An arginine sits in the middle of this site on an actinomycete VOC domain-containing protein, on a strand where it meets the N-terminal loop and the first and third helices of a 70-residue minibinder. All structures here are computed, and every effect on binding is a judgment from a predicted interface, not a measurement.

Target sequence: MTQPFEAGVVVRDLEVMERFYGEVLGCVPVHRSRIPQAIAGPAGLGGQLLVVWLEVPSGGRIKLIHPRVSAASVPSAVPLAERCGLAYLTFYVDDIAPLVAVLPAAGGRPLSSPVVVSVRGRRISFWADPEGNGVELVDRRGGGLEAG

Starting binder: SDFSFDDDTWAAMDAFAPIYLKAEKKAGGDDKKFRKLVIKDAKEKGFSDKKIKEYLKDIEWFLFGYPFAN

That arginine is the target's R34. On one side, the binder's F3, F5 and W10 surround the target's L50. On the other, the binder's W61 lies against the target's W53, and the binder's F62 reaches a hydrophobic patch around the target's I39. Below, mutated residues always belong to the binder, and the partners they touch belong to the target.

The first step is E54D/K57Q/P67E. In the third helix, E54 forms a salt bridge with R34 and K57 rests against H31, while P67, in the tail, has no lasting partner. Against the running best, the variant is predicted to bind about the same, and it is not kept. D54 loses the bridge, Q57 only grazes H31 and S33, and E67 stays free. The original contacts may matter little, or a new hydrogen bond from the binder's W61 to H31 may compensate.

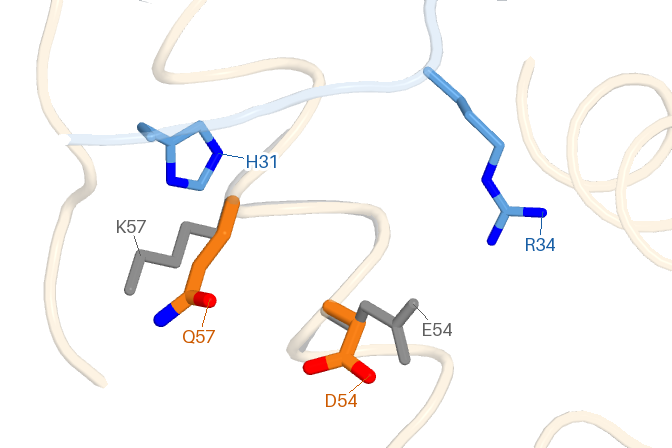
K57Q and E54D near the target's H31 and R34, with old side chains gray, new ones orange and target residues blue. These views use one predicted model apiece and draw its polar contacts as dashes; only those that persist from model to model count as bonds in the text.

Next comes S1W/F3I/M13F. S1 brushes R34, F3 nestles among L14, R32, S33, R34, L50 and V52, and M13, in the first helix, touches R34 and P36. Given these mutations, binding is expected to diminish. The variant has no reliable placement on the target. Losing the well-embedded F3 ring is a plausible cause, though it is not tested alone.

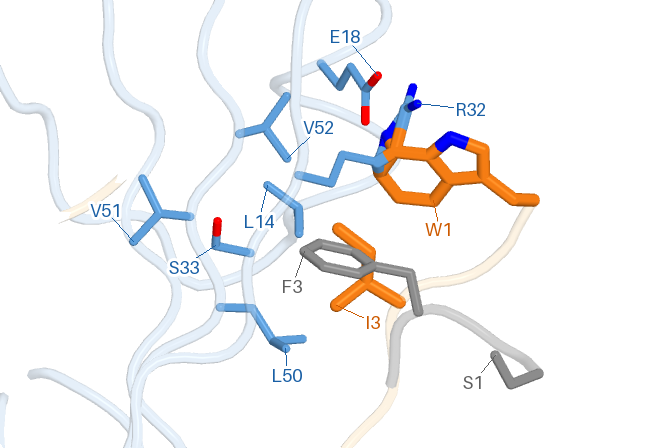
F3I and S1W, with target residues including L14, R32, L50 and V52.

D58E lengthens an acid in the third helix that hydrogen bonds to H31 and the R34 backbone, and to S33 through its own backbone. With it introduced, predicted affinity rises, and this becomes the running best. E58 gives up H31, keeps the other bonds and adds a salt bridge with R34. The extra methylene probably brings the carboxylate within better reach of the arginine.

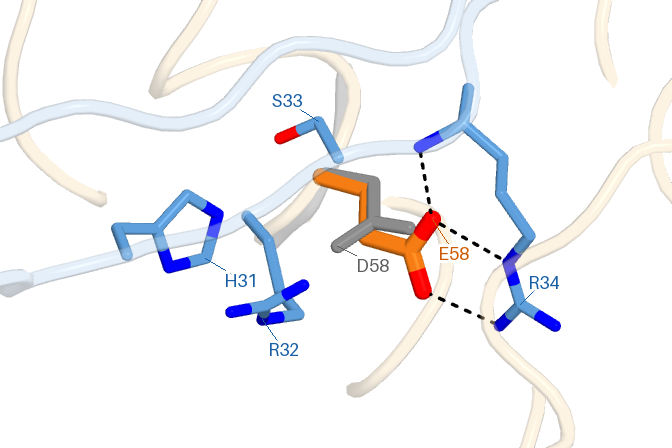
D58E beside the target's H31, R32, S33 and R34.

In F5G/D7E/M13I, the loop residue F5 starts out against Q48, L49, L50, H66, P67 and R68, while D7 pairs with R34 and M13 touches P36. The variant's affinity is estimated to be lower than that of the running best. E7 pairs with R68 and I13 meets R34 and P36, but G5 holds nothing, and the binder's F3 loses part of its pocket. Trading a ring for flexible glycine likely loosens the whole loop.

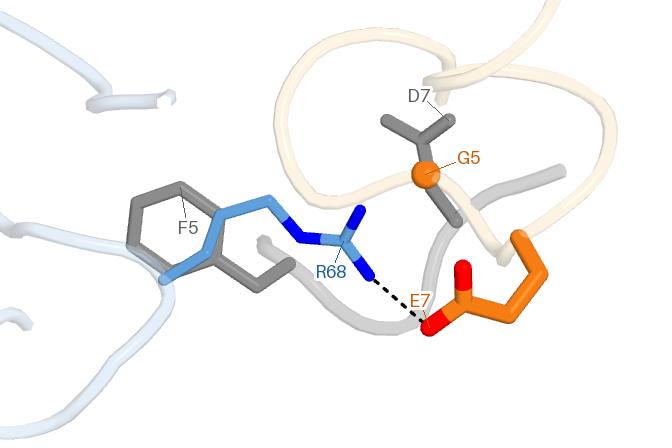
F5G and D7E near the target's R68, with the old binder laid onto the new pose.

F3W/L21M/W61I changes the pocket-filling F3, the first helix's L21, which touches A38 and I39, and W61, which covers V30, H31, W53 and R61. In this binder, the combination reduces predicted binding. W3 leaves the pocket, M21 hardly reaches I39, and I61 retains only H31 and W53. Tryptophan may be too large for position 3, and isoleucine too small for position 61.

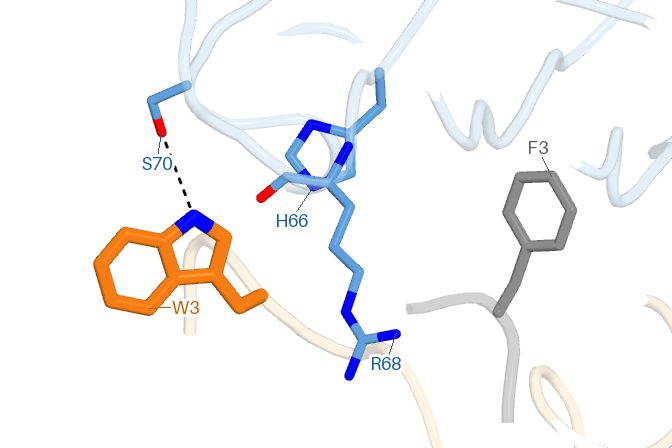
F3W with the target's H66, R68 and S70, the old binder superposed on the new pose.

F3L/E58D/Y66K alters F3 in its pocket, E58 beside S33 and R34, and the tail's Y66, which leans on Q3. Set against the running best, the variant is modelled as binding more weakly. D58 still bridges to R34 and K66 still meets Q3, but L3 touches only R32 and L50. The underfilled pocket looks the likeliest cause.

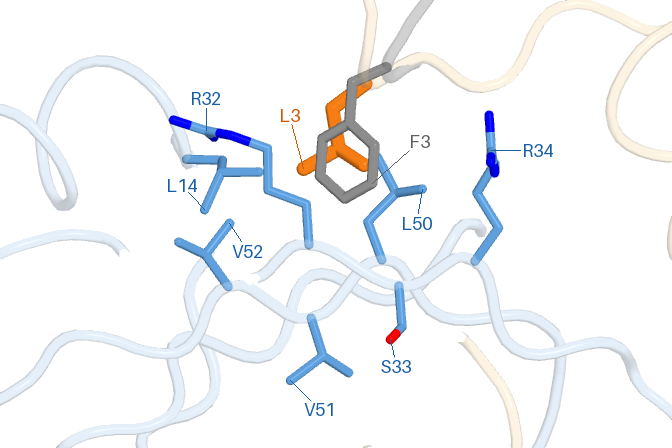
F3L among the target's L14, R32, S33, R34, L50, V51 and V52.

D14A removes a carboxylate in the first helix that hydrogen bonds to Q48. Given this mutation, the expectation is diminished binding. A14 merely skims P36, and the binder's F64 loses its backbone bond to Q3. This edge of the site seems to reward a hydrogen bond acceptor.

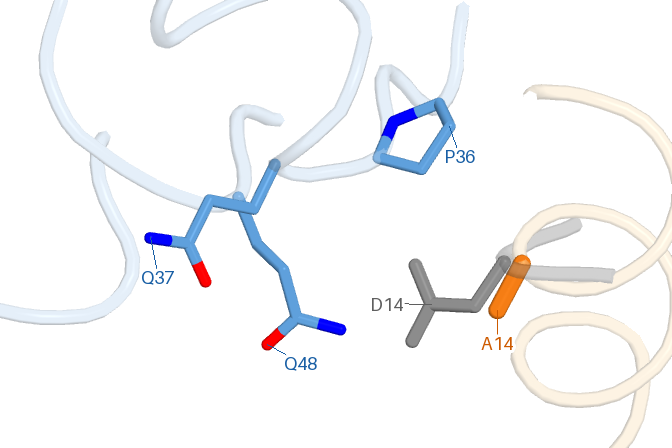
D14A near the target's P36, Q37 and Q48.

D2N neutralizes a loop residue in faint contact with R34. Predicted affinity holds about steady, and the running best stays. N2 has no persistent partner, so the charge here probably contributes little.

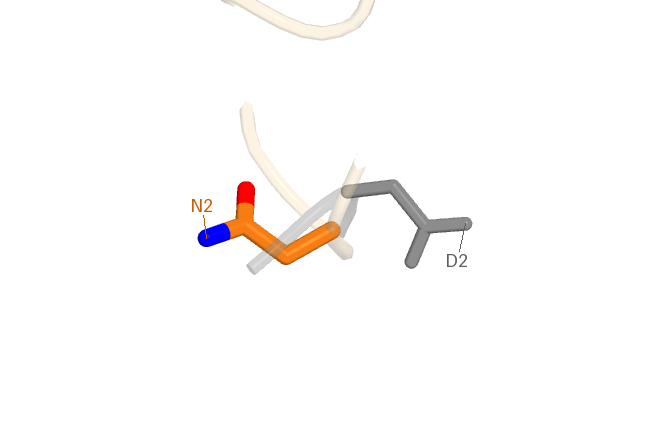
D2N, with no target residue close enough to be drawn.

W10Q/K57L/L63A replaces W10, which sits in the first helix against R34, I35, Q48 and L50, along with K57 beside H31 and L63 at the fringe of I39. Affinity is estimated to be far below that of the running best. No trustworthy complex emerges. A polar amide probably cannot replace the ring at position 10, although the other mutations may contribute.

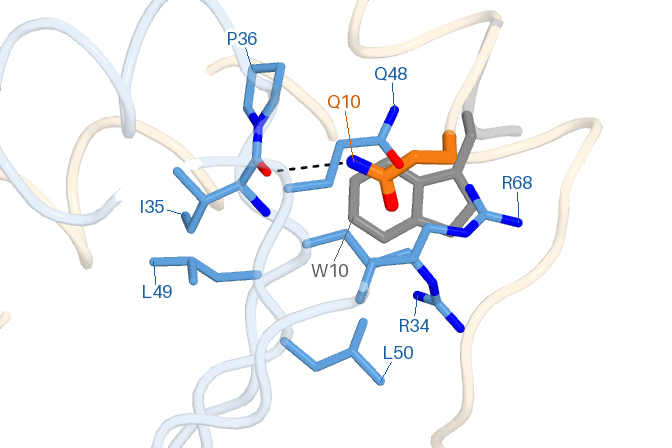
W10Q with target residues including R34, I35, Q48 and L50.

In Y55H/E58P/Y66F, Y55 initially just reaches R34, E58 binds S33 and R34, and Y66 touches Q3. The set sharply reduces predicted binding and leaves the binder's position uncertain. Proline is the main suspect, since it removes the carboxylate and tends to break a helix.

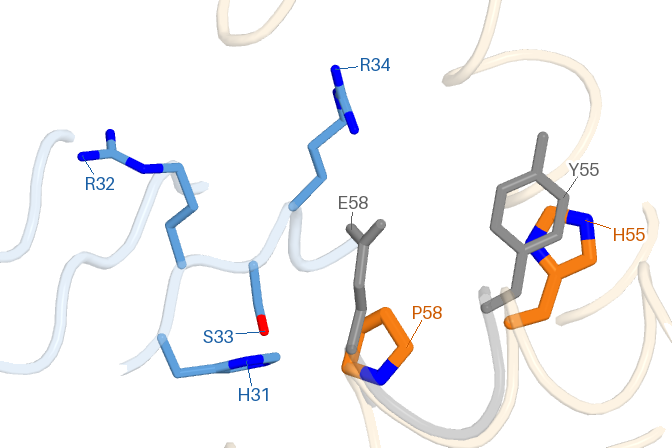
E58P and Y55H beside the target's strand from H31 to R34.

D7Y/G65Y/Y66M changes D7, paired with R34, and the tail's G65 and Y66, which hold R61 by a backbone bond and touch Q3, respectively. Compared with the running best, the variant is predicted to bind far more weakly. Without a dependable pose, contacts cannot explain this, but a tyrosine may not fit where glycine lets the tail approach the target.

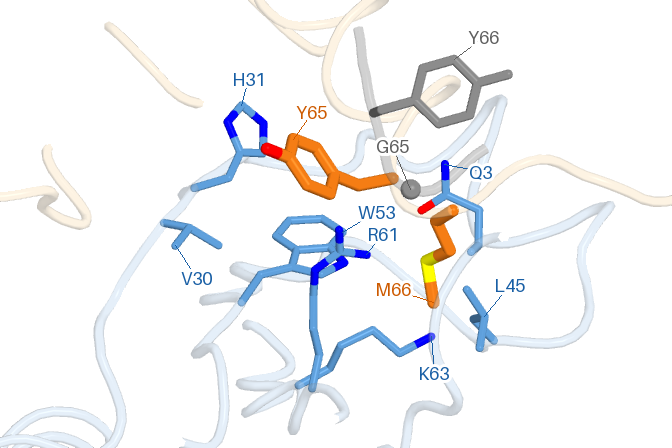
G65Y and Y66M, with target residues including Q3, W53 and R61.

W10F shrinks the ring lying against R34, I35, Q48 and L50. Binding is expected to improve, and the mutation is carried forward. F10 keeps those partners and adds P36, while the binder's D14 trades Q48 for backbone bonds around Q37. The smaller ring may let the first helix settle closer while still covering hydrophobic surface.

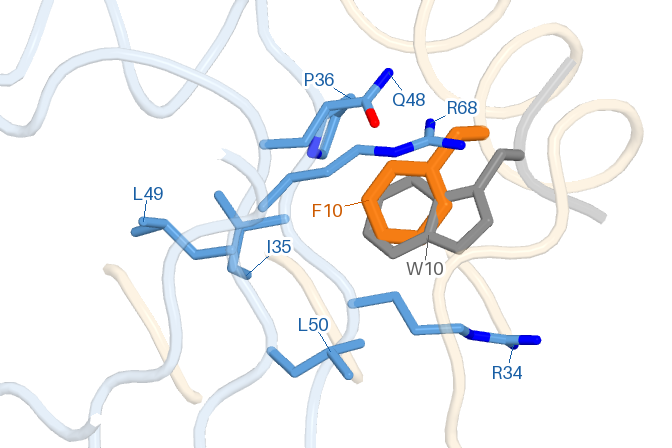
W10F with target residues including R34, I35, P36, Q48 and L50.

E54Y puts a ring in place of an acid bridged to R34. With it introduced, computed affinity falls steeply. Y54 hydrogen bonds to R34, and the binder's E58 loses its own bridge to that arginine. Since D54 gave up its bridge without evident cost, bulk disturbing R34 is a likelier cause than lost charge.

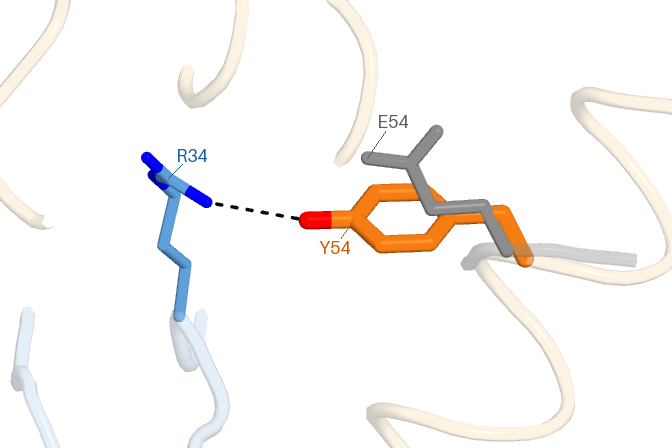
E54Y beside the target's R34.

D14E/K45N/E58D involves D14, which touches P36 and bonds to the Q37 and A38 backbone, K45, away from the target in the second helix, and E58, bridged to R34. Affinity is estimated to be higher than that of the running best, and all three are kept. E14 preserves its backbone partners and also reaches Q48, while N45 stays clear. D58 regains H31 but lacks the salt bridge. The longer reach of E14 may explain the gain, but nothing isolates it, and the reversal at 58 could be a help or a cost.

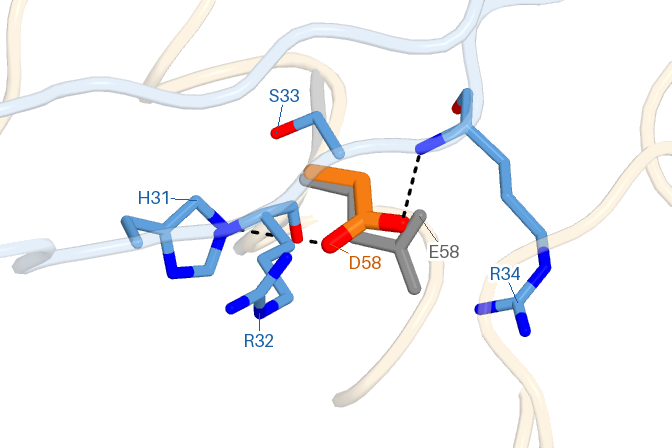
E58D next to the target's H31, R32, S33 and R34.

F10D/D58T/W61T replaces F10 against R34, Q48 and L50, D58 along H31, S33 and R34, and W61 over V30, H31, W53 and R61. In this binder, the mutations greatly reduce predicted binding, and no credible pose remains. Small polar side chains in place of both rings probably strip away too much hydrophobic contact.

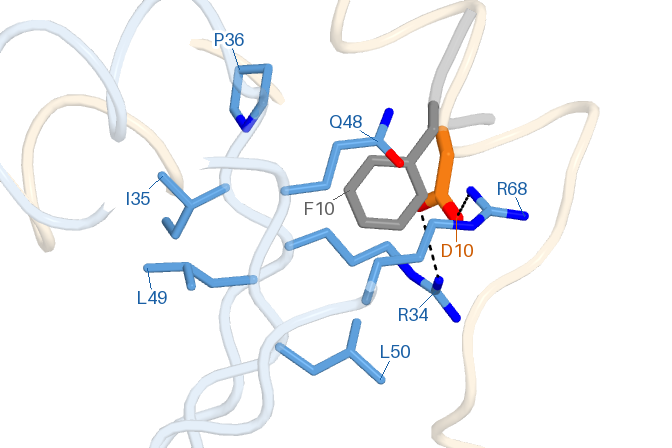
F10D with target residues including R34, Q48 and L50.

F3I/F5Y/F10Y changes the three phenylalanines around L50, with F3 also reaching L14 and V52, F5 reaching H66 and R68, and F10 reaching R34. Relative to the running best, the variant is predicted to bind more weakly. Y5 hydrogen bonds to H66 and nearby backbone, and Y10 to the L49 backbone, but Y10 leaves L50 and I3 drops out of the pocket. The new polar bonds apparently do not repay the lost packing.

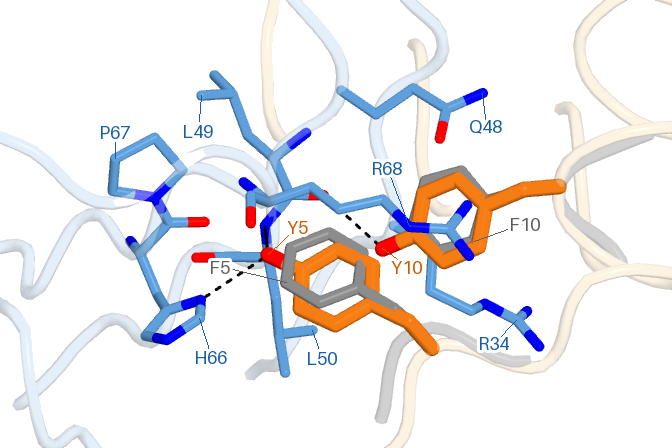
F5Y and F10Y, with target residues including Q48, L49, L50, H66 and R68.

In M13L/E54S/F64Y, M13 begins against R34 and P36, while E54 and F64, both in the third helix, only graze R34 and Q3, respectively. Given these mutations, improved binding is expected, and they are kept. L13 has the same partners, S54 makes no stable contact, and Y64 bonds to Q3 through its backbone. These modest shifts do not clearly explain the gain.

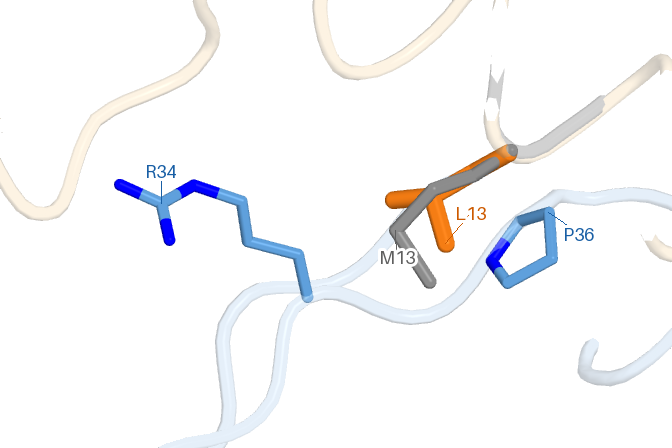
M13L against the target's R34 and P36.

This variant is the best overall, with a confidently modelled interface and predicted binding far better than at the start. It carries W10F/M13L/D14E/K45N/E54S/F64Y, with position 58 back at aspartate.

Final binder: SDFSFDDDTFAALEAFAPIYLKAEKKAGGDDKKFRKLVIKDAKENGFSDKKIKSYLKDIEWFLYGYPFAN

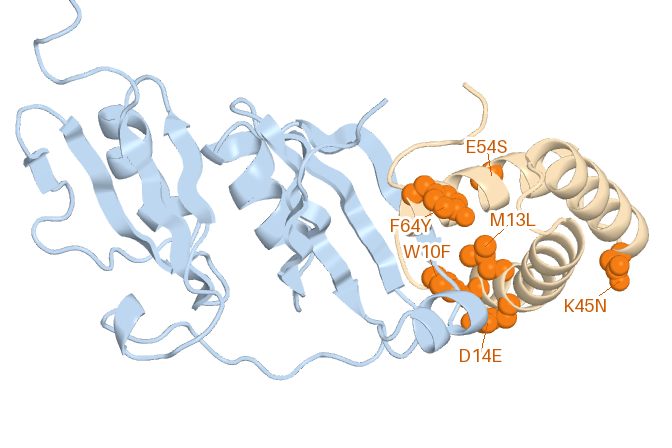
The final complex, with the target pale blue, the binder pale orange and side chains that differ from the start as orange spheres.

For this target, the predictions favor an aromatic core with acids beside it. On the binder, they favor phenylalanine at 3 for the pocket by the target's L14 and V52, at 5 against the target's L50 and H66, and at 10 between the target's R34 and L50. The binder's W61 covers the target's W53, and its F62, never varied, fills the patch at the target's I39. Binder position 14 suits an acid that reaches the target's Q48 and the backbone of Q37 and A38, and position 58 suits either acid along the target's H31 to R34 strand. The final design needs no salt bridge to the target's R34 in the model, and binder position 2 tolerates losing its charge.

The predictions disfavor tyrosine at binder position 54 and alanine at 14. On evidence from combined mutations only, they also argue against replacing F3, putting small or polar residues at 5, 10 or 61, proline at 58, and bulk at 65.